A tyrosine on a helix of the target, the sulfurtransferase complex subunit TusB from Aliidiomarina, was the most distinctive residue of the site, offering both an aromatic ring and a hydrogen-bonding hydroxyl. A 90-residue minibinder was modelled against this surface. All structures and binding effects described here came from computation and are not laboratory observations.

Target sequence: MALLHVFSSFESFQRGISVIHSMSDEDSVLLRADALYQLVGDAQFGPRCHALKTDALARGLNPELFASVQWIDYADWVDLVVAHDASIDW

Starting binder sequence: SKRRRELEAIIATLKAEKASLLREAIGLKYQIKDDQRRVAALENGEADGEEDGTPEELKAEIAVLEAKAKSVIDSVTRTDAAEMAVEALL

In silico complex, binder last:
């Protein structure tokens, strides 16, 4: 079963960070909204971790400075949802 | 102030509209996925095709749904841009 894990707040990512460590190879992560502030810290992100570009730009975050995630737009987000069996909002 | 409350209400409305459009786009993509499965079944001779018409008719319907999904996603992008513009006034 492939799950898309969506994090929309700084607090929810802290609660869910163990998910990234234990998630299946079929799972993916999307950081959006205030969860994007986690990129400023020391957290490690893998190739299956995505971040919503428009939310970053609205918050003054420069995607070029945070290359450890896959930067996506809304069309990519919709495709991620459809490509997974379920989407979980943390 | 009265102006700040008005801008915050507009932002809330735009966020709700954006969420609704995104759900619509996801629904359209699920419909496309289902239709693609039906085309594959018909082309493999596993037909219950009497209900759904020909593969050519289903492929035309998929193209219509794809165009609509693109239009809905473009609306998400425009709504997001409007939200960002209003937020800049705060």
């Amino acid at each position: 079963m492939a799950l898309l894990h969506v994090f929309s707040s700084f607090e929810s990512f802290q609660r869910g960070i163990s998910v990234i460590h234990s998630m299946s190879d079929e799972d993916s992560v999307l950081l959006r909204a205030d969860a994007l502030y986690q990129l400023v810290g020391d957290a490690q992100f893998g190739p299956r971790c995505h971040a919503l570009k428009t939310d970053a730009l609205a918050r003054g975050l420069n995607p070029e400075l945070f290359a450890s995630v896959q930067w996506i737009d809304y069309a990519d987000w919709v495709d991620l949802v459809v490509a997974h069996d379920a989407s979980i909002d943390w | 102030s009265k102006r700040r409350r008005e801008l915050e209400a507009i932002i809330a409305t735009l966020k709700a509209e954006k969420a609704s459009l995104l759900r619509e786009a996801i629904g359209l993509k699920y419909q496309i996925k289902d239709d693609q499965r039906r085309v594959a079944a018909l082309e493999n001779g596993e037909a219950d095709g009497e209900e759904d018409g020909t593969p050519e008719e289903l492929k035309a319907e998929i193209a219509v749904l794809e165009a609509k999904a693109k239009s809905v996603i473009d609306s998400v992008t425009r709504t997001d841009a409007a939200e960002m513009a209003v937020e800049a006034l705060l």

Target Tyr74 lay near a largely nonpolar strip formed by Ala75, Trp77, Val78, Val81 and Val82, with Asp79 alongside. The target's Arg32, Thr54, Asp55 and Ala58 completed the site, which the binder met with two helices. All substitutions were made in the binder, and each variant was compared with the parent sequence, meaning the best design up to that point.

In the Leu22Arg/Ile73Arg variant, predicted recognition of the target was poorer. Leu22 had rested against target Trp77 and Ile73 against target Ala75, and the variant could not be placed reliably. Long, charged side chains probably suited these nonpolar contacts badly, although their separate effects were unknown.

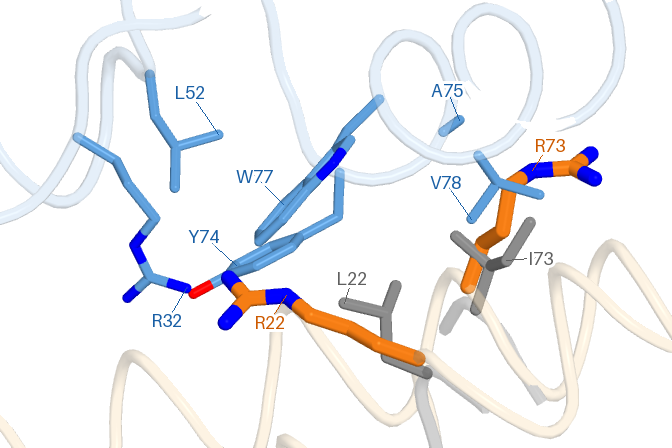
Leu22Arg/Ile73Arg overlaid on the parent pose near target Tyr74, Ala75 and Trp77, with old side chains gray, new ones orange and target residues blue. In every panel, a dashed line is a polar contact in that particular model; the description keeps to bonds found in a majority of the models.

Val76Ala was predicted to be detrimental to binding. Val76 had leaned on target Tyr74, and with alanine the binding mode became uncertain. A lone methyl group was presumably too small to maintain that contact.

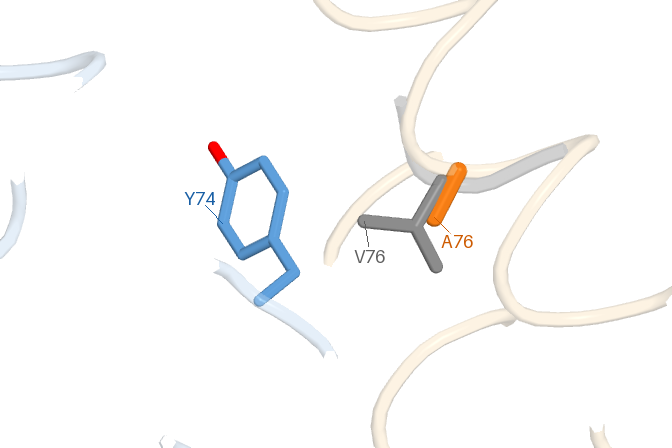
Val76Ala beside target Tyr74.

The Glu17Ile/Lys18Gln variant looked about equal to the parent sequence in the model. Gln18 kept the hydrogen bond to target Tyr74 without placing a positive charge near target Arg32, while position 17 had no persistent target contact in either form. Binder Lys29 lost its contact with target Val82, and the pair was not retained.

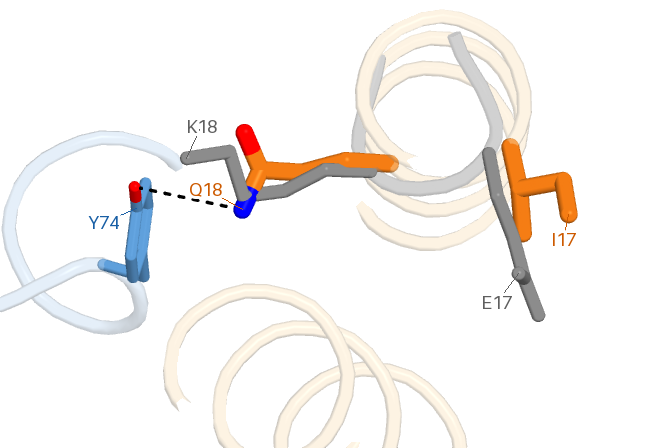
Lys18Gln and Glu17Ile, shown with target Tyr74.

With Lys33Tyr, predicted binding stayed flat. Lys33 had touched target Val82 and hydrogen-bonded to its backbone, whereas tyrosine made no lasting contact. The bond from binder Lys18 to target Tyr74 also disappeared, suggesting that both were dispensable. Lysine was kept.

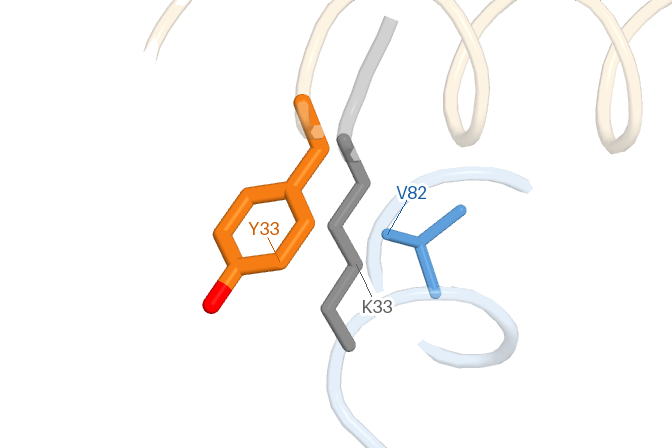
Lys33Tyr beside target Val82.

In the Ala12Ser/Glu50Asp variant, modelled recognition was better. Neither position, one in the first helix and one in a loop, engaged the target consistently before or after, and binder Lys18 lost its bond to target Tyr74. The contacts did not explain the gain. This variant became the parent sequence.

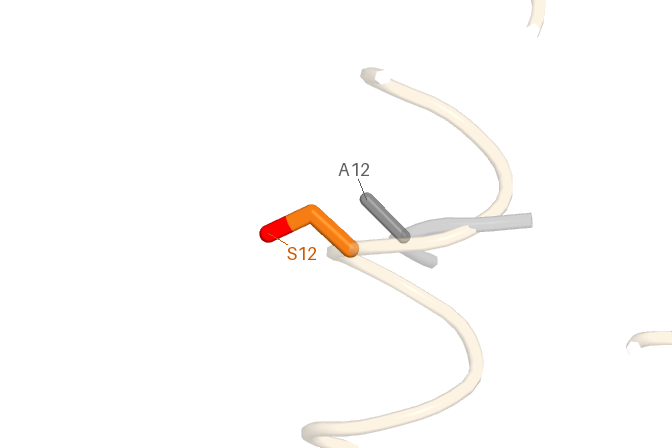
Ala12Ser, with no target residue close enough to be drawn.

Lys29Phe was predicted to be strongly detrimental. Lys29 had laid its aliphatic stem against target Val78 and Val82 and formed a salt bridge with target Asp79. The variant had no dependable binding mode, plausibly because a rigid, uncharged ring could not serve both roles.

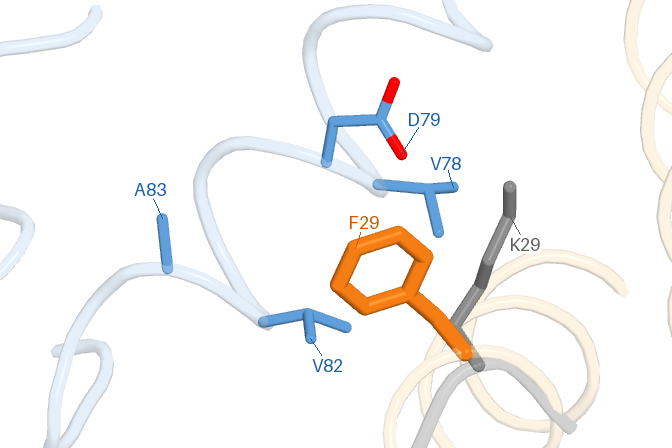
Lys29Phe overlaid on the parent pose near target Val78, Asp79 and Val82.

Ala25Met/Asp80Glu looked like a large step backward in the predictions. Ala25 had sat against target Val78, and Asp80 had both touched and hydrogen-bonded to target Tyr74, despite lying near the like charge of target Asp55. No well-defined complex emerged, and either longer side chain might have crowded the interface.

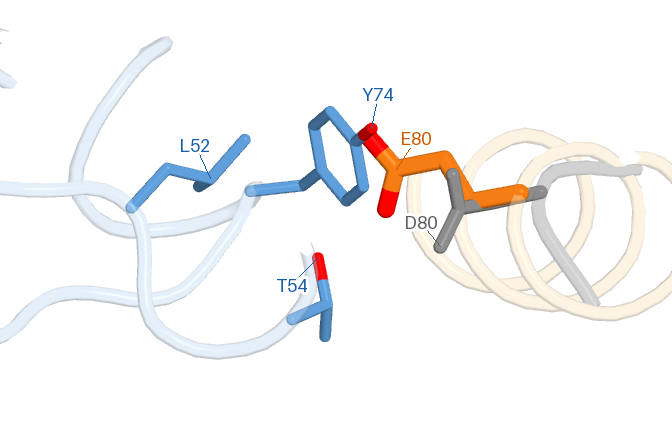
Asp80Glu overlaid on the parent pose near target Thr54 and Tyr74.

When Val76Pro was applied, expected binding fell sharply. The valine contact with target Tyr74 gave way to an unresolved binding mode. Proline lacks a backbone amide hydrogen and probably distorted the second helix where it faced the ring.

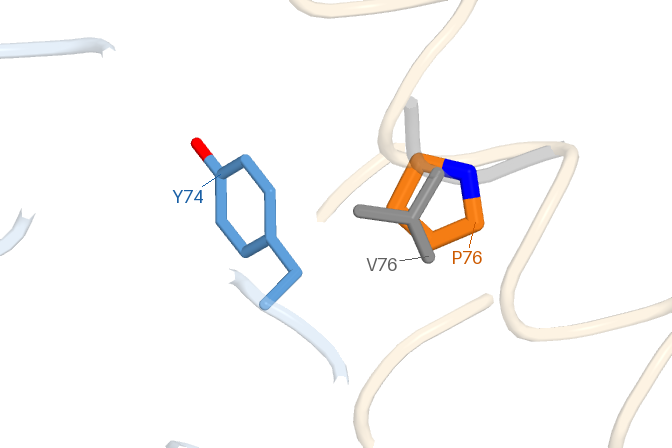
Val76Pro overlaid on the parent pose beside target Tyr74.

In the Thr77Asp variant, predicted recognition was much better. Thr77 had made no stable target contact, and Asp77 only grazed target Tyr74. Around that tyrosine, binder Lys18 regained its hydrogen bond and added a close contact, while binder Leu22 lost a contact and Asp80 a hydrogen bond. The new carboxylate may have helped position Lys18, though this was only an inference. The substitution was carried forward.

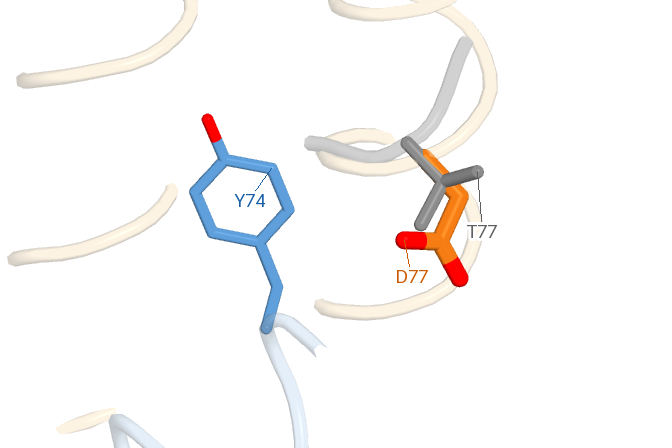
Thr77Asp beside target Tyr74.

Applied together, Tyr30Leu and Val76Phe were predicted to be highly detrimental. Tyr30 had hydrogen-bonded to the backbone of target Val81 and touched target Val82, while Val76 had abutted target Tyr74. The variant could not be positioned with confidence. Phenylalanine may have been too bulky beside the tyrosine, but its effect was not isolated.

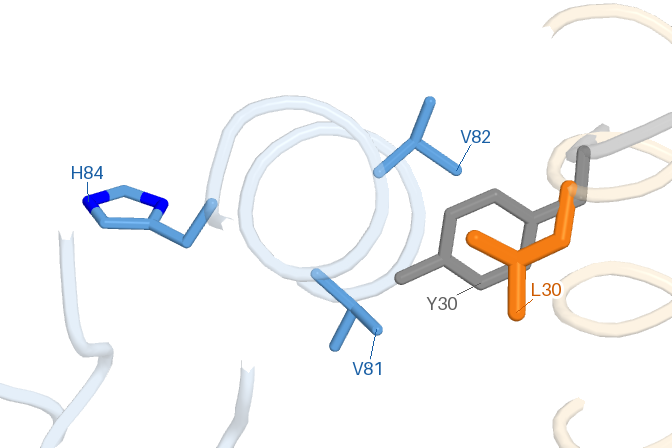
Tyr30Leu near target Val81, Val82 and His84.

The Ile26Val/Asp77Glu variant looked far weaker in the model, which found no convincing placement for it. Ile26 had spanned target Val78 and Val81, and Asp77 had brushed target Tyr74. Shortening the first could have left a gap, and lengthening the second could have misplaced its charge.

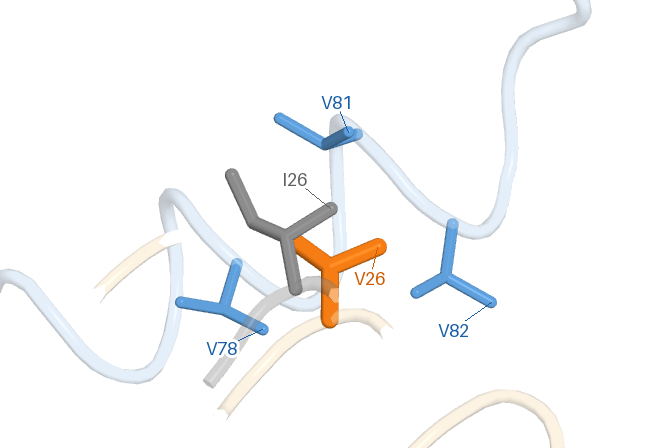
Ile26Val near target Val78, Val81 and Val82.

With Val76Ile, predicted binding went up. Isoleucine preserved the contact with target Tyr74, binder Met84 gained one with target Thr54, and binder Lys18 no longer pressed against the tyrosine. One extra carbon probably improved the fit, consistent with the loss seen for alanine. Ile76 entered the parent sequence.

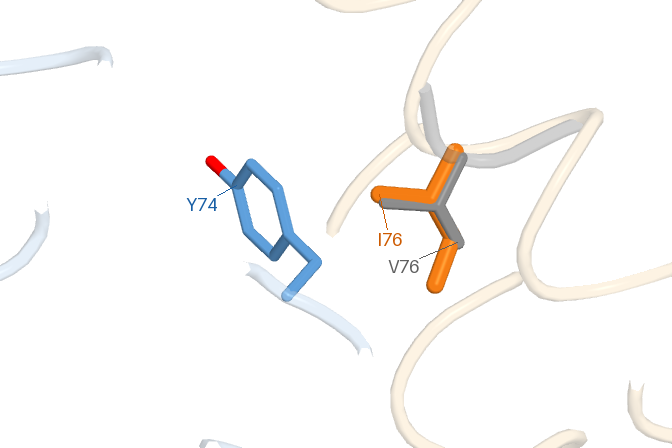
Val76Ile beside target Tyr74.

In the Asp80His variant, computed recognition was much poorer. Asp80 had hydrogen-bonded to target Thr54 and lain against target Tyr74. Histidine merely touched Thr54, which also lost its contact with binder Met84. Removing the like charge near target Asp55 apparently did not compensate for losing a compact hydrogen-bond acceptor.

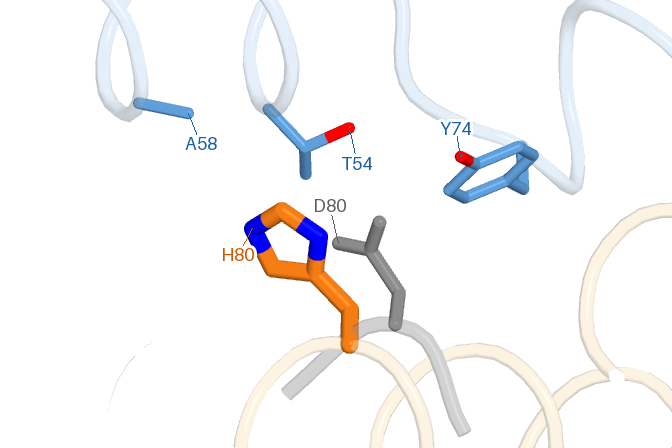
Asp80His near target Thr54, Ala58 and Tyr74.

The pair Tyr30Met/Ala82Glu was predicted to be beneficial. Tyr30 had rested on target Val82, which methionine only skimmed, and binder position 82 had no sustained target contact in either form. Binder Met84 lost its contact with target Thr54. The contacts offered no explanation, and neither substitution could be credited alone. Both were carried forward.

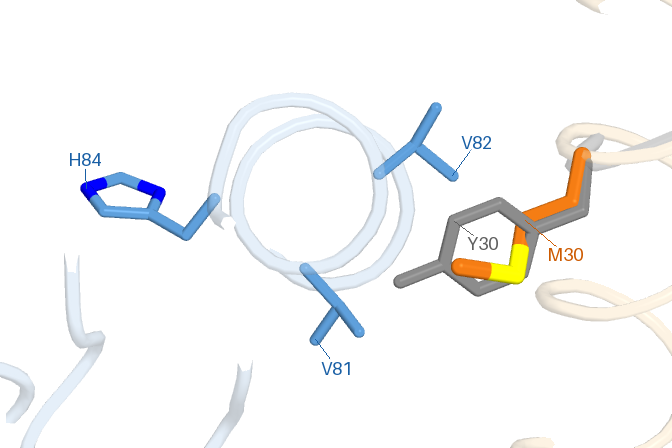
Tyr30Met near target Val81, Val82 and His84.

Lys29Phe/Met84Glu looked like a major setback in the predictions, with no reliable complex. Lys29 had contacted target Val78 and paired with target Asp79, and Met84 had covered target Ala58. Lys29Phe alone had already been damaging, so any added cost of an acid near target Asp55 remained unknown.

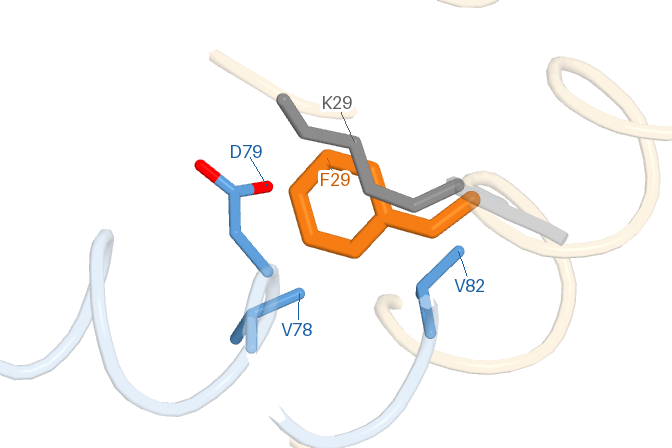
Lys29Phe overlaid on the parent pose near target Val78, Asp79 and Val82.

When Leu22Gly and Lys33Glu were applied, modelled binding dropped steeply and the binder's position became uncertain. Leu22 had contacted target Trp77, and Lys33 the backbone of target Val82. Since Lys33Tyr had been tolerated, the likelier cause was glycine, which removes a nonpolar side chain and destabilizes helices, although the charge reversal could have contributed.

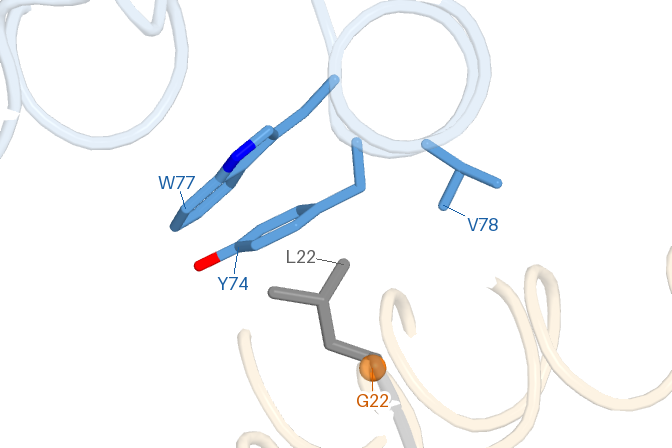
Leu22Gly overlaid on the parent pose near target Tyr74, Trp77 and Val78.

In the Lys29Pro variant, predicted recognition was far poorer, and no credible binding mode remained. Like phenylalanine, proline could not replace the salt bridge to target Asp79. It probably also disrupted the first helix where the lysine had met target Val78.

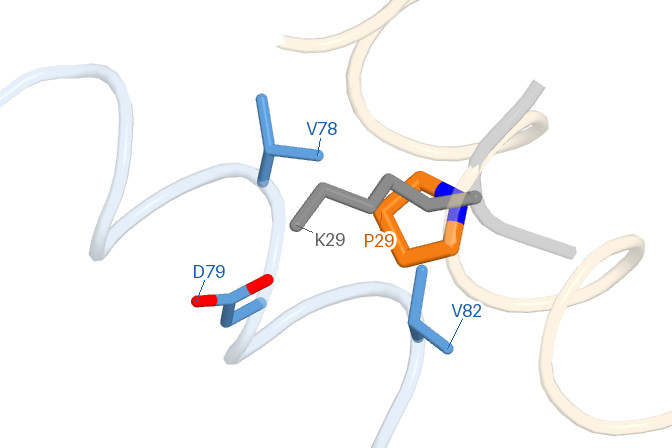
Lys29Pro overlaid on the parent pose near target Val78, Asp79 and Val82.

Together, Leu22Phe and Met84Tyr were predicted to be neutral. Phe22 extended the leucine's contact with target Trp77 to Tyr74, Val78 and Val81. Tyr84 kept the contact with target Ala58, touched target Asp55 and hydrogen-bonded to it and to target Arg59. Binder Asp80 regained its bond to target Tyr74, but binder Ile26 lost its contact with target Val78 and Lys33 its bond to target Val82. These losses may have offset the gains, and the pair was not retained.

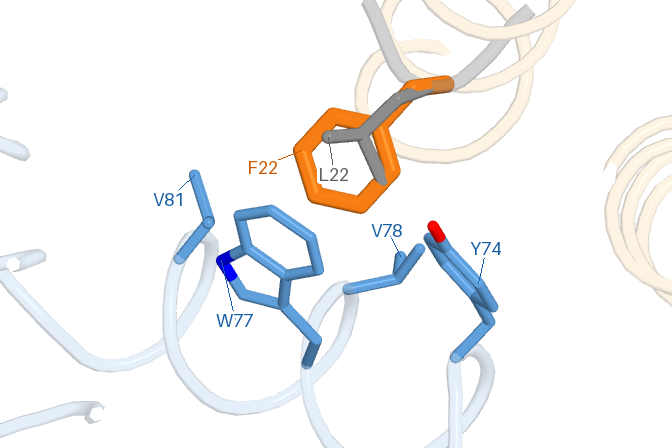
Leu22Phe near target Tyr74, Trp77, Val78 and Val81.

The best design overall was the Tyr30Met/Ala82Glu variant, which also carried Ala12Ser, Glu50Asp, Val76Ile and Thr77Asp. Its interface was modelled with confidence, and its predicted binding was far better than that of the starting design.

Final binder sequence: SKRRRELEAIISTLKAEKASLLREAIGLKMQIKDDQRRVAALENGEADGDEDGTPEELKAEIAVLEAKAKSVIDSIDRTDAEEMAVEALL

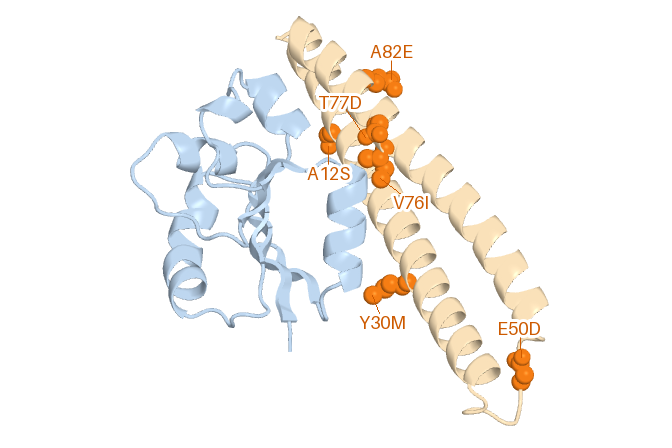
The final complex, with the target pale blue, the binder pale orange and side chains that differ from the start shown as orange spheres.

Overall, the predictions favored surrounding target Tyr74 with a branched aliphatic residue at binder position 76, preferably isoleucine, aspartates at 77 and 80, and a hydrogen-bonding side chain at 18. Asp80 also bonded to target Thr54. Along the target's nonpolar strip, they favored a lysine at 29 that could lie against Val78 and reach Asp79. Paired substitutions suggested, less directly, keeping a large hydrophobic residue at 22 against Trp77, alanine at 25 and isoleucine at 26 against Val78, and isoleucine at 73 against Ala75. Binder positions 30, 33 and 84 accepted some change.

The predictions disfavored proline in the contacting helices, alanine at 76, histidine at 80 and loss of the lysine at 29, and probably also charge or glycine at 22. Additional contacts did not by themselves improve predicted binding, which appeared to depend more on side chains of the right size and charge around the target's Tyr74 and Val78.